Minibinder design against a CopG domain-containing protein

Target, a ribbon-helix-helix protein CopG domain-containing protein from Chlamydiia: MSNNFNPTNSKVSGILHRKSFTLRLEAELLDKIKKDVEYQKRNLNYSMTVQQWIVEAILNKVNNKRRREVIKMFSSGQKVVPFPIRLDQNLLNTIEQDILSLSPTRLLKKGAKSLWIRDAVLRKLED

Starting minibinder, 64 residues: MSERERQIKELVKLVRKYVENPDDPDVMQRLINLQKEYGEGLSEEESDEFQDRLDKEVEKFLNQ

Backbone model:
Amino acid sequence: MSNNFNPTNSKVSGILHRKSFTLRLEAELLDKIKKDVEYQKRNLNYSMTVQQWIVEAILNKVNNKRRREVIKMFSSGQKVVPFPIRLDQNLLNTIEQDILSLSPTRLLKKGAKSLWIRDAVLRKLED
Amino acid sequence: MSERERQIKELVKLVRKYVENPDDPDVMQRLINLQKEYGEGLSEEESDEFQDRLDKEVEKFLNQ
């Protein structure tokens, strides 16, 4: 006999599958994201957070895997800052798997996920 | 044998299994999990050294 569902527990369970992730990103790129968010708020009356913008960038990259990824480093001489975000566990798993497919040892590198996301940010800023 | 040498040997075995069967989800997940575990707490310099040593060992295997 299965346990009865508490509708609140079902919604909370979905929320608990998200993980905190501290994104490392150049302050200049973060500023460009903030400007785009402000533009959308002013011109489209659309309330989007910086986190939502970044998640969209990640989803765009996941859905467009045909572009060849060029491994990139943070720009020399730029200030890299931490930016906490929450990512769905399945999305985080997808990012890790994509990194592994490019190089089976790459996840040892500090910031491997941040560099992956940085590339996604750059792609979205280019569009 | 040092802990880092043991870790490198374990990862090389998993990389070999992964290269032989990249679609095996258990090998893939274990390779991800061990890299995260072994890299935990390392400085950026230590992580770079670890990756360099591991890459050299993997390259030896791939060139056989």
């Amino acid at each position: 006999m299965s346990n009865n569902f508490n509708p609140t527990n079902s919604k909370v369970s979905g929320i608990l599958h998200r993980k905190s992730f501290t994104l490392r990103l150049e302050a200049e790129l973060l500023d460009k994201i903030k400007k785009d968010v402000e533009y959308q708020k002013r011109n489209l009356n659309y309330s989007m957070t910086v986190q939502q913008w970044i998640v969209e960038a990640i989803l765009n990259k996941v859905n467009n895997k045909r572009r060849r990824e060029v491994i990139k480093m943070f720009s020399s001489g730029q200030k890299v800052v931490p930016f906490p975000i929450r990512l769905d566990q399945n999305l985080l798993n997808t990012i890790e798997q994509d990194i592994l497919s490019l190089s089976p040892t790459r996840l040892l590198k500090k910031g491997a996920k941040s560099l992956w996301i940085r590339d996604a940010v750059l792609r979205k800023l280019e569009d | 044998m040092s802990e880092r040498e043991r870790q490198i040997k374990e990862l090389v075995k998993l990389v070999r299994k992964y290269v032989e069967n990249p679609d095996d989800p258990d090998v893939m997940q274990r390779l991800i999990n061990l890299q995260k575990e072994y890299g935990e707490g390392l400085s950026e310099e230590e992580s770079d050294e670890f990756q360099d040593r591991l890459d050299k060992e993997v390259e030896k295997f791939l060139n056989q």

The site runs from E96 to K110 of the target, with exposed leucines between these charged ends. On binder helix 1, V15 and Y18 meet target P104. On helix 2, M28, L31 and I32 surround target L100, Q35 hydrogen-bonds to the target backbone, and K36 pairs with target E96. Helix 3 lies along target T105, L108 and K110.

Every structure and every statement about binding here comes from computation, not from experiment. Each trial is made on the current lead, initially the starting design, and compared with it. Residues belong to the binder unless marked as the target's.

1. L31->M/Q35->E/K36->L/F50->L is predicted to be severely damaging. The model no longer settles on a binding mode. In the current lead, Q35 hydrogen-bonds to the backbone of target P104, L107 and L108, and glutamate lacks its amide donor. Leucine at 36 cannot keep the salt bridge to target E96, while the replacements at 31 and 50 reshape the surfaces facing target L100 and L108. Any of these could contribute.

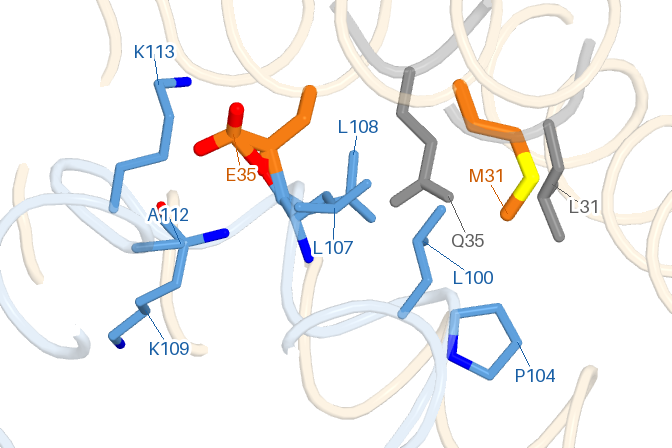
Q35->E and L31->M near target L100, P104, L107 and L108, with old side chains in gray, new ones in orange and target residues in blue. Only one of the repeated predictions is pictured each time, with dashes for its possible hydrogen bonds; a bond that most other predictions lack is treated as absent in the text.

2. L11->Y/Q35->F/S47->A/V58->A gives a large predicted loss. L11 on helix 1 and V58 on helix 3 only graze the target in the current lead, and S47 rests against target K110. The variant cannot be placed reliably. Q35->F is a plausible cause, since a phenyl ring cannot supply the amide's hydrogen bonds, but it is not tested alone.

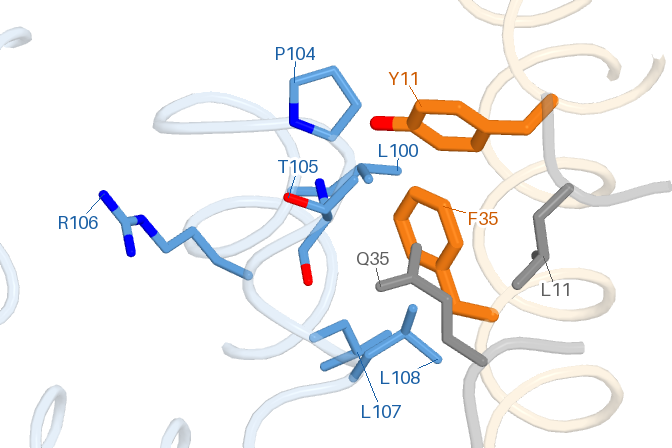
Q35->F and L11->Y with target L100 and P104 through L108.

3. With Y18->W/E44->N/D48->S/L54->D, predicted affinity is far lower. No dependable complex emerges. Tryptophan may be too bulky for the place Y18 occupies against target L100 and P104, and aspartate puts a charge where L54 covers target T105 and L108. Helix 3 also loses acidic groups near target K109 and K110. These effects cannot be separated.

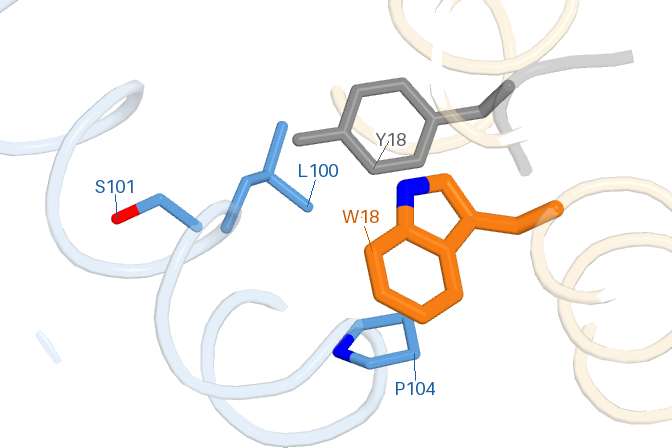
Y18->W beside target L100, S101 and P104.

4. I32->F is expected to hurt badly. I32 sits in the middle of helix 2, fitted among target E96, Q97, L100 and L107. With phenylalanine there, the binder's position becomes uncertain. The likely reading is that this space suits a compact, branched side chain and cannot take a rigid ring.

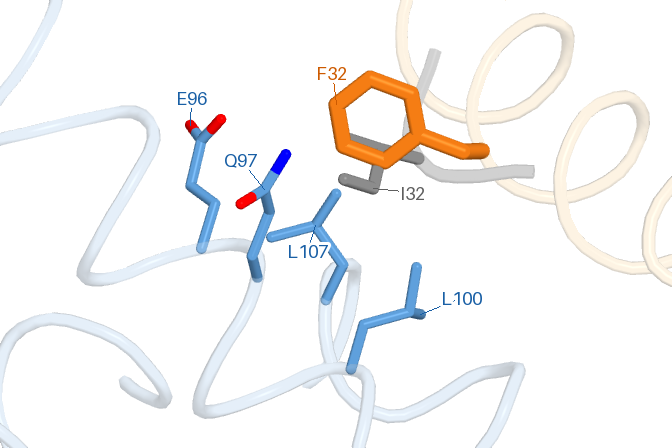
I32->F among target E96, Q97, L100 and L107.

5. F61->D is predicted to be advantageous, and the variant becomes the current lead. Position 61 lies near the end of helix 3, where neither residue keeps a steady contact with the target. Elsewhere, the contact of S47 with target K110 loosens. The contacts do not explain the gain. Added negative charge might suit this basic stretch of the target, but that is conjecture.

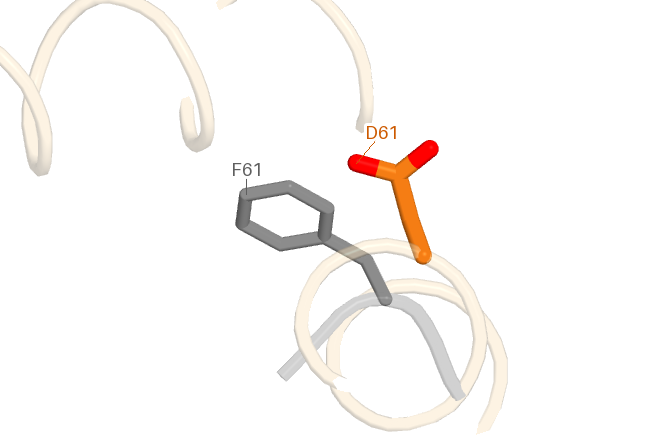
F61->D, with no target residue near enough to draw.

6. Y18->E/I32->L/K36->L/E44->L brings a large predicted loss. The binder shifts to another target surface. E18 forms salt bridges with target R18 and R86, L36 lies against target F83 and P84, and L44 meets target R24 and V80 through P82, while L32 makes only glancing contact. M28, L31 and Q35 lose their contacts with target Q97, L100 and T105, respectively. The new interactions apparently do not make up for leaving the original site.

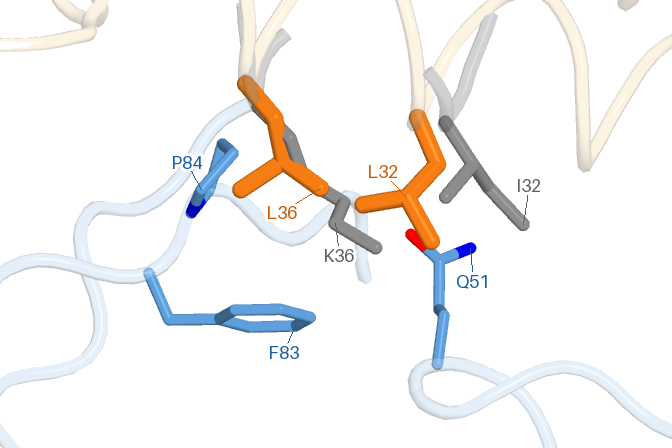
I32->L and K36->L near target Q51, F83 and P84, with the old binder laid onto the new pose.

7. S47->A lowers predicted affinity. On helix 3, S47 only brushes target L108, K109 and K110. Alanine settles against target K110, and Q51 gains contact with target L108. These added contacts do not account for the loss, so closer packing alone is a poor guide here. The current lead keeps serine.

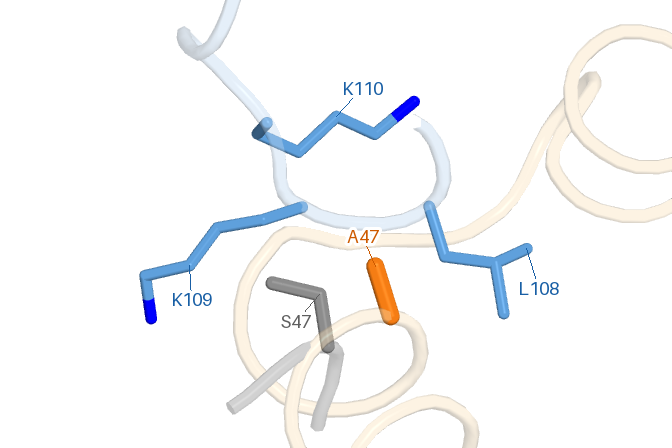
S47->A beside target L108, K109 and K110.

8. V19->K/M28->R/S47->A/Q51->K is expected to help, and all four replacements join F61->D in the current lead. K51 lies against target L108, which Q51 only skimmed, and A47 meets target K110. R28 keeps methionine's contacts with target Q97 and L100, and K19 on helix 1 just reaches target P104. The long aliphatic stems of lysine and arginine may cover the target leucines while their charges stay in solvent. Target K110 also gains a steady hydrogen bond from the G39 backbone and contact with E44, although K36 and L54 lose packing against target E96 and L108, respectively. No single replacement can take the credit. Since S47->A alone is a predicted loss, the others either outweigh it or change its effect.

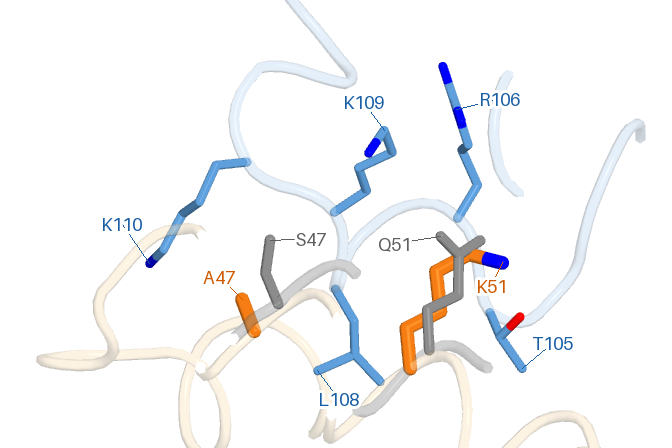
Q51->K and S47->A with target T105, R106, L108, K109 and K110.

9. For R28->D/L42->R/A47->P/F50->W, predicted affinity is much lower. The model finds no convincing arrangement. Aspartate lacks the long stem that both methionine and arginine lay against target Q97 and L100, and proline probably distorts helix 3 beside target K110. Tryptophan may crowd target L108, and arginine may disturb the loop where the L42 backbone bonds to target K110.

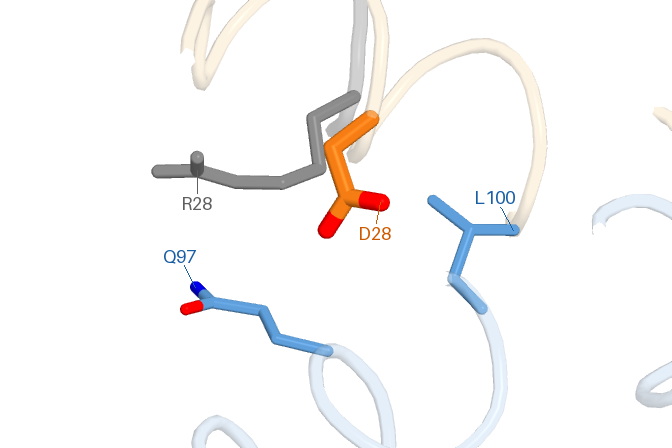
R28->D near target Q97 and L100, with the variant laid onto the earlier design's pose.

10. D23->S/P25->A/G39->A/A47->S is predicted to be strongly damaging. The bound geometry is unresolved. D23 and P25 have no lasting target contact, though they may shape the start of helix 2. At its other end, G39 bonds to target K110 through its backbone, possibly in a conformation that alanine disfavors. Serine at 47 is compatible with the site in earlier leads, so it seems an unlikely sole cause.

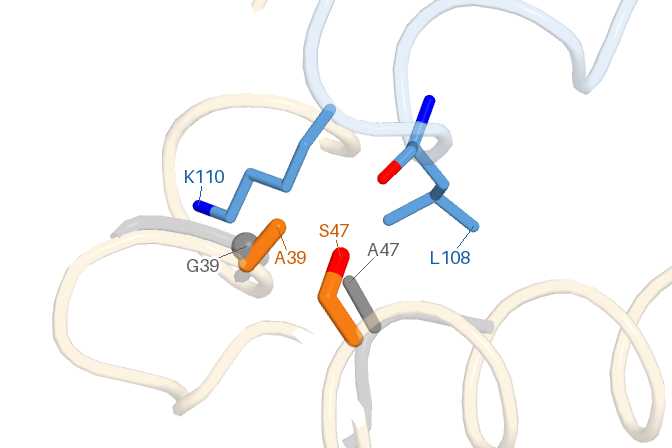
G39->A and A47->S near target L108 and K110, with the variant overlaid on the earlier design's pose.

11. Q35->R produces a large predicted loss. Glutamine bonds to the target backbone while nestling against target T105, L107 and L108, whereas the arginine variant has no well-defined placement. Arginine can donate hydrogen bonds, so donors alone seem insufficient. The size and geometry of the neutral amide probably matter, which also fits the glutamate and phenylalanine variants in trials 1 and 2.

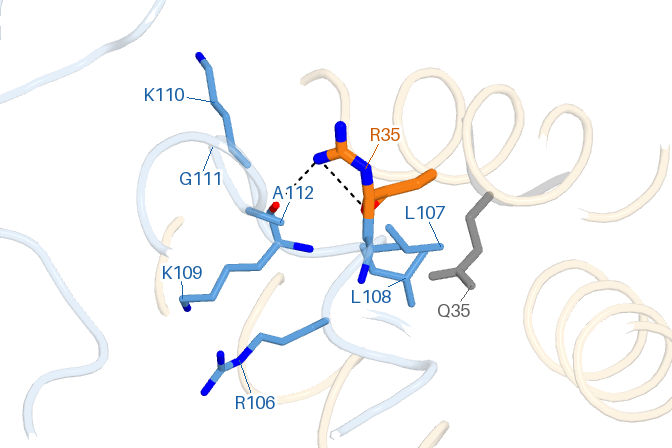
Q35->R with target R106 through A112.

12. L31->E is expected to hurt severely. L31 on helix 2 makes a hydrophobic contact with target L100, and the variant yields no trustworthy complex. Burying a carboxylate against leucine would cost hydration with little in return, which may explain the result.

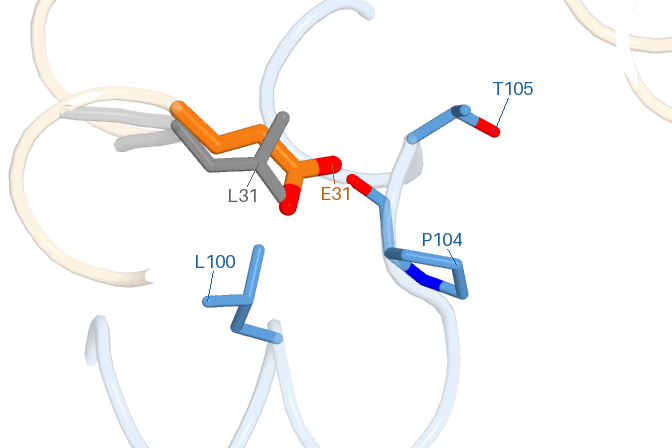
L31->E near target L100, P104 and T105, with the variant laid onto the earlier design's pose.

13. Y18->H/R28->N/I32->D/A47->M leaves predicted affinity far lower. In the current lead, Y18, R28 and I32 all touch target L100. Shorter polar side chains probably uncover it, and D32 may also repel target E96. Methionine adds bulk beside target K110. With no reliable structure for the variant, these remain inferences.

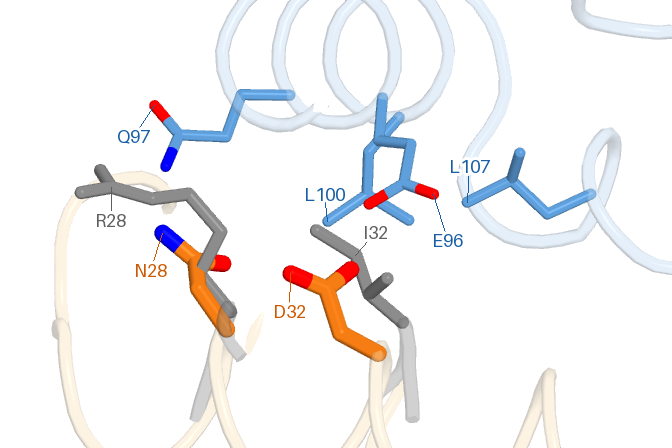
I32->D and R28->N near target E96, Q97, L100 and L107, with the variant overlaid on the earlier design's pose.

14. I32->N is predicted to be highly damaging. Asparagine is near isoleucine in size but offers a polar amide to target L100 and L107, and the binder loses its defined position. Together with trial 4, this suggests that position 32 needs both hydrophobicity and a suitable shape.

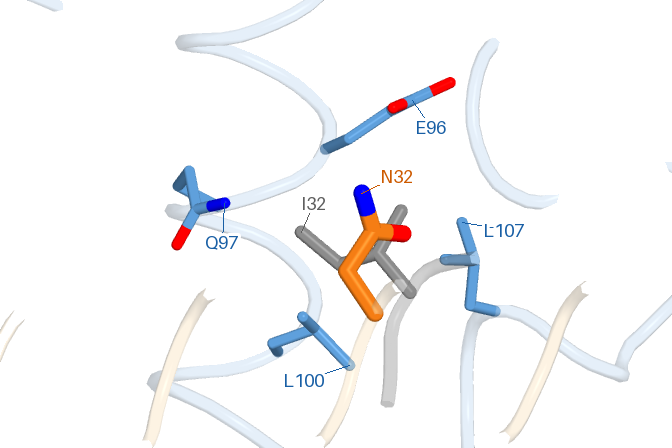
I32->N among target E96, Q97, L100 and L107.

15. Q29->F/L42->K/D48->Q/D55->K results in a large predicted loss. On helix 3 of the current lead, D48 forms a salt bridge with target K109 and D55 hydrogen-bonds to target T105. Removing these acids while adding lysines may repel the basic end of the site. Q29 is peripheral, just reaching target Q97. The variant's docking is uncertain, and no replacement is isolated.

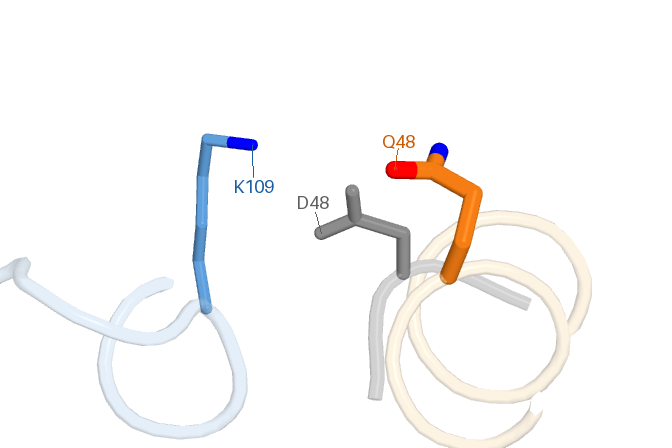
D48->Q beside target K109, with the variant laid onto the earlier design's pose.

16. With L31->F, predicted affinity drops sharply. The side chain facing target L100 stays hydrophobic, yet the model cannot seat the binder with confidence. The ring may crowd the interface or the binder's own core. Alongside trial 12, this suggests that shape matters here as well as polarity.

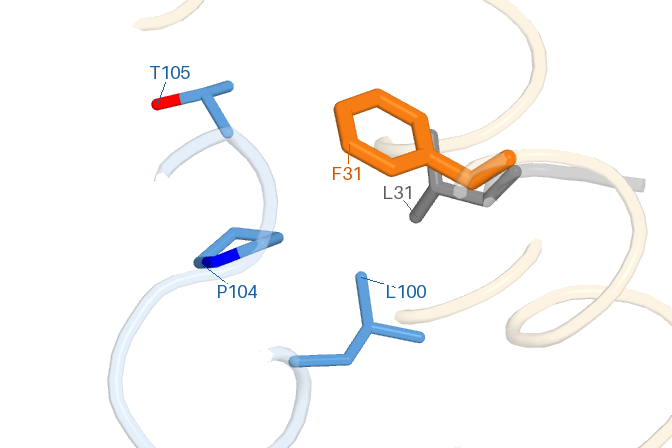
L31->F near target L100, P104 and T105, with the variant overlaid on the earlier design's pose.

The best design overall comes from trial 8 and carries V19->K/M28->R/S47->A/Q51->K/F61->D. Its predicted affinity is far higher than that of the start, and its interface is modelled with confidence.

Final sequence: MSERERQIKELVKLVRKYKENPDDPDVRQRLINLQKEYGEGLSEEEADEFKDRLDKEVEKDLNQ

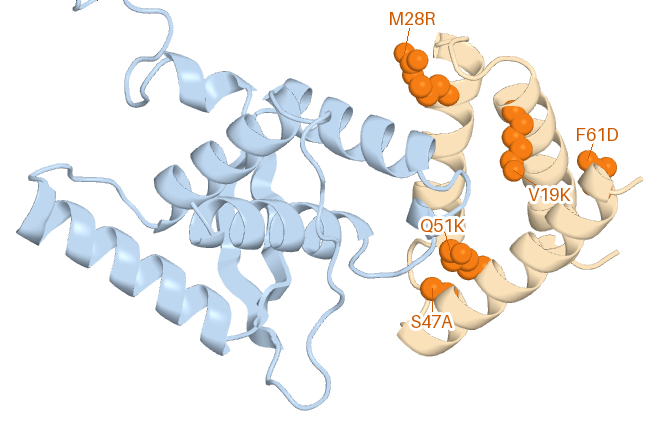
The final complex, with the target in pale blue, the binder in pale orange and the side chains that differ from the start as orange spheres.

The predictions favor a binder anchored by helix 2, with leucine at 31 against target L100, isoleucine at 32 against target L100 and L107, and glutamine at 35 bonded to the target backbone. Single replacements support each of these choices. Aromatic or polar residues at 31 and 32, and arginine at 35, are best avoided.

The surrounding preferences are less certain, because they rest on modelled contacts and combined replacements. V15 and Y18 cover target P104, a long side chain at 28 lies along target Q97 and L100, F50 and K51 cover target L108, and L54 and D55 meet target T105. Complementary charges flank the site, with K36 facing target E96 and D48 facing target K109. The predictions also favor preserving the turn where the G39 and L42 backbones hold target K110, keeping proline out of helix 3, and using aspartate rather than phenylalanine at 61, outside the interface.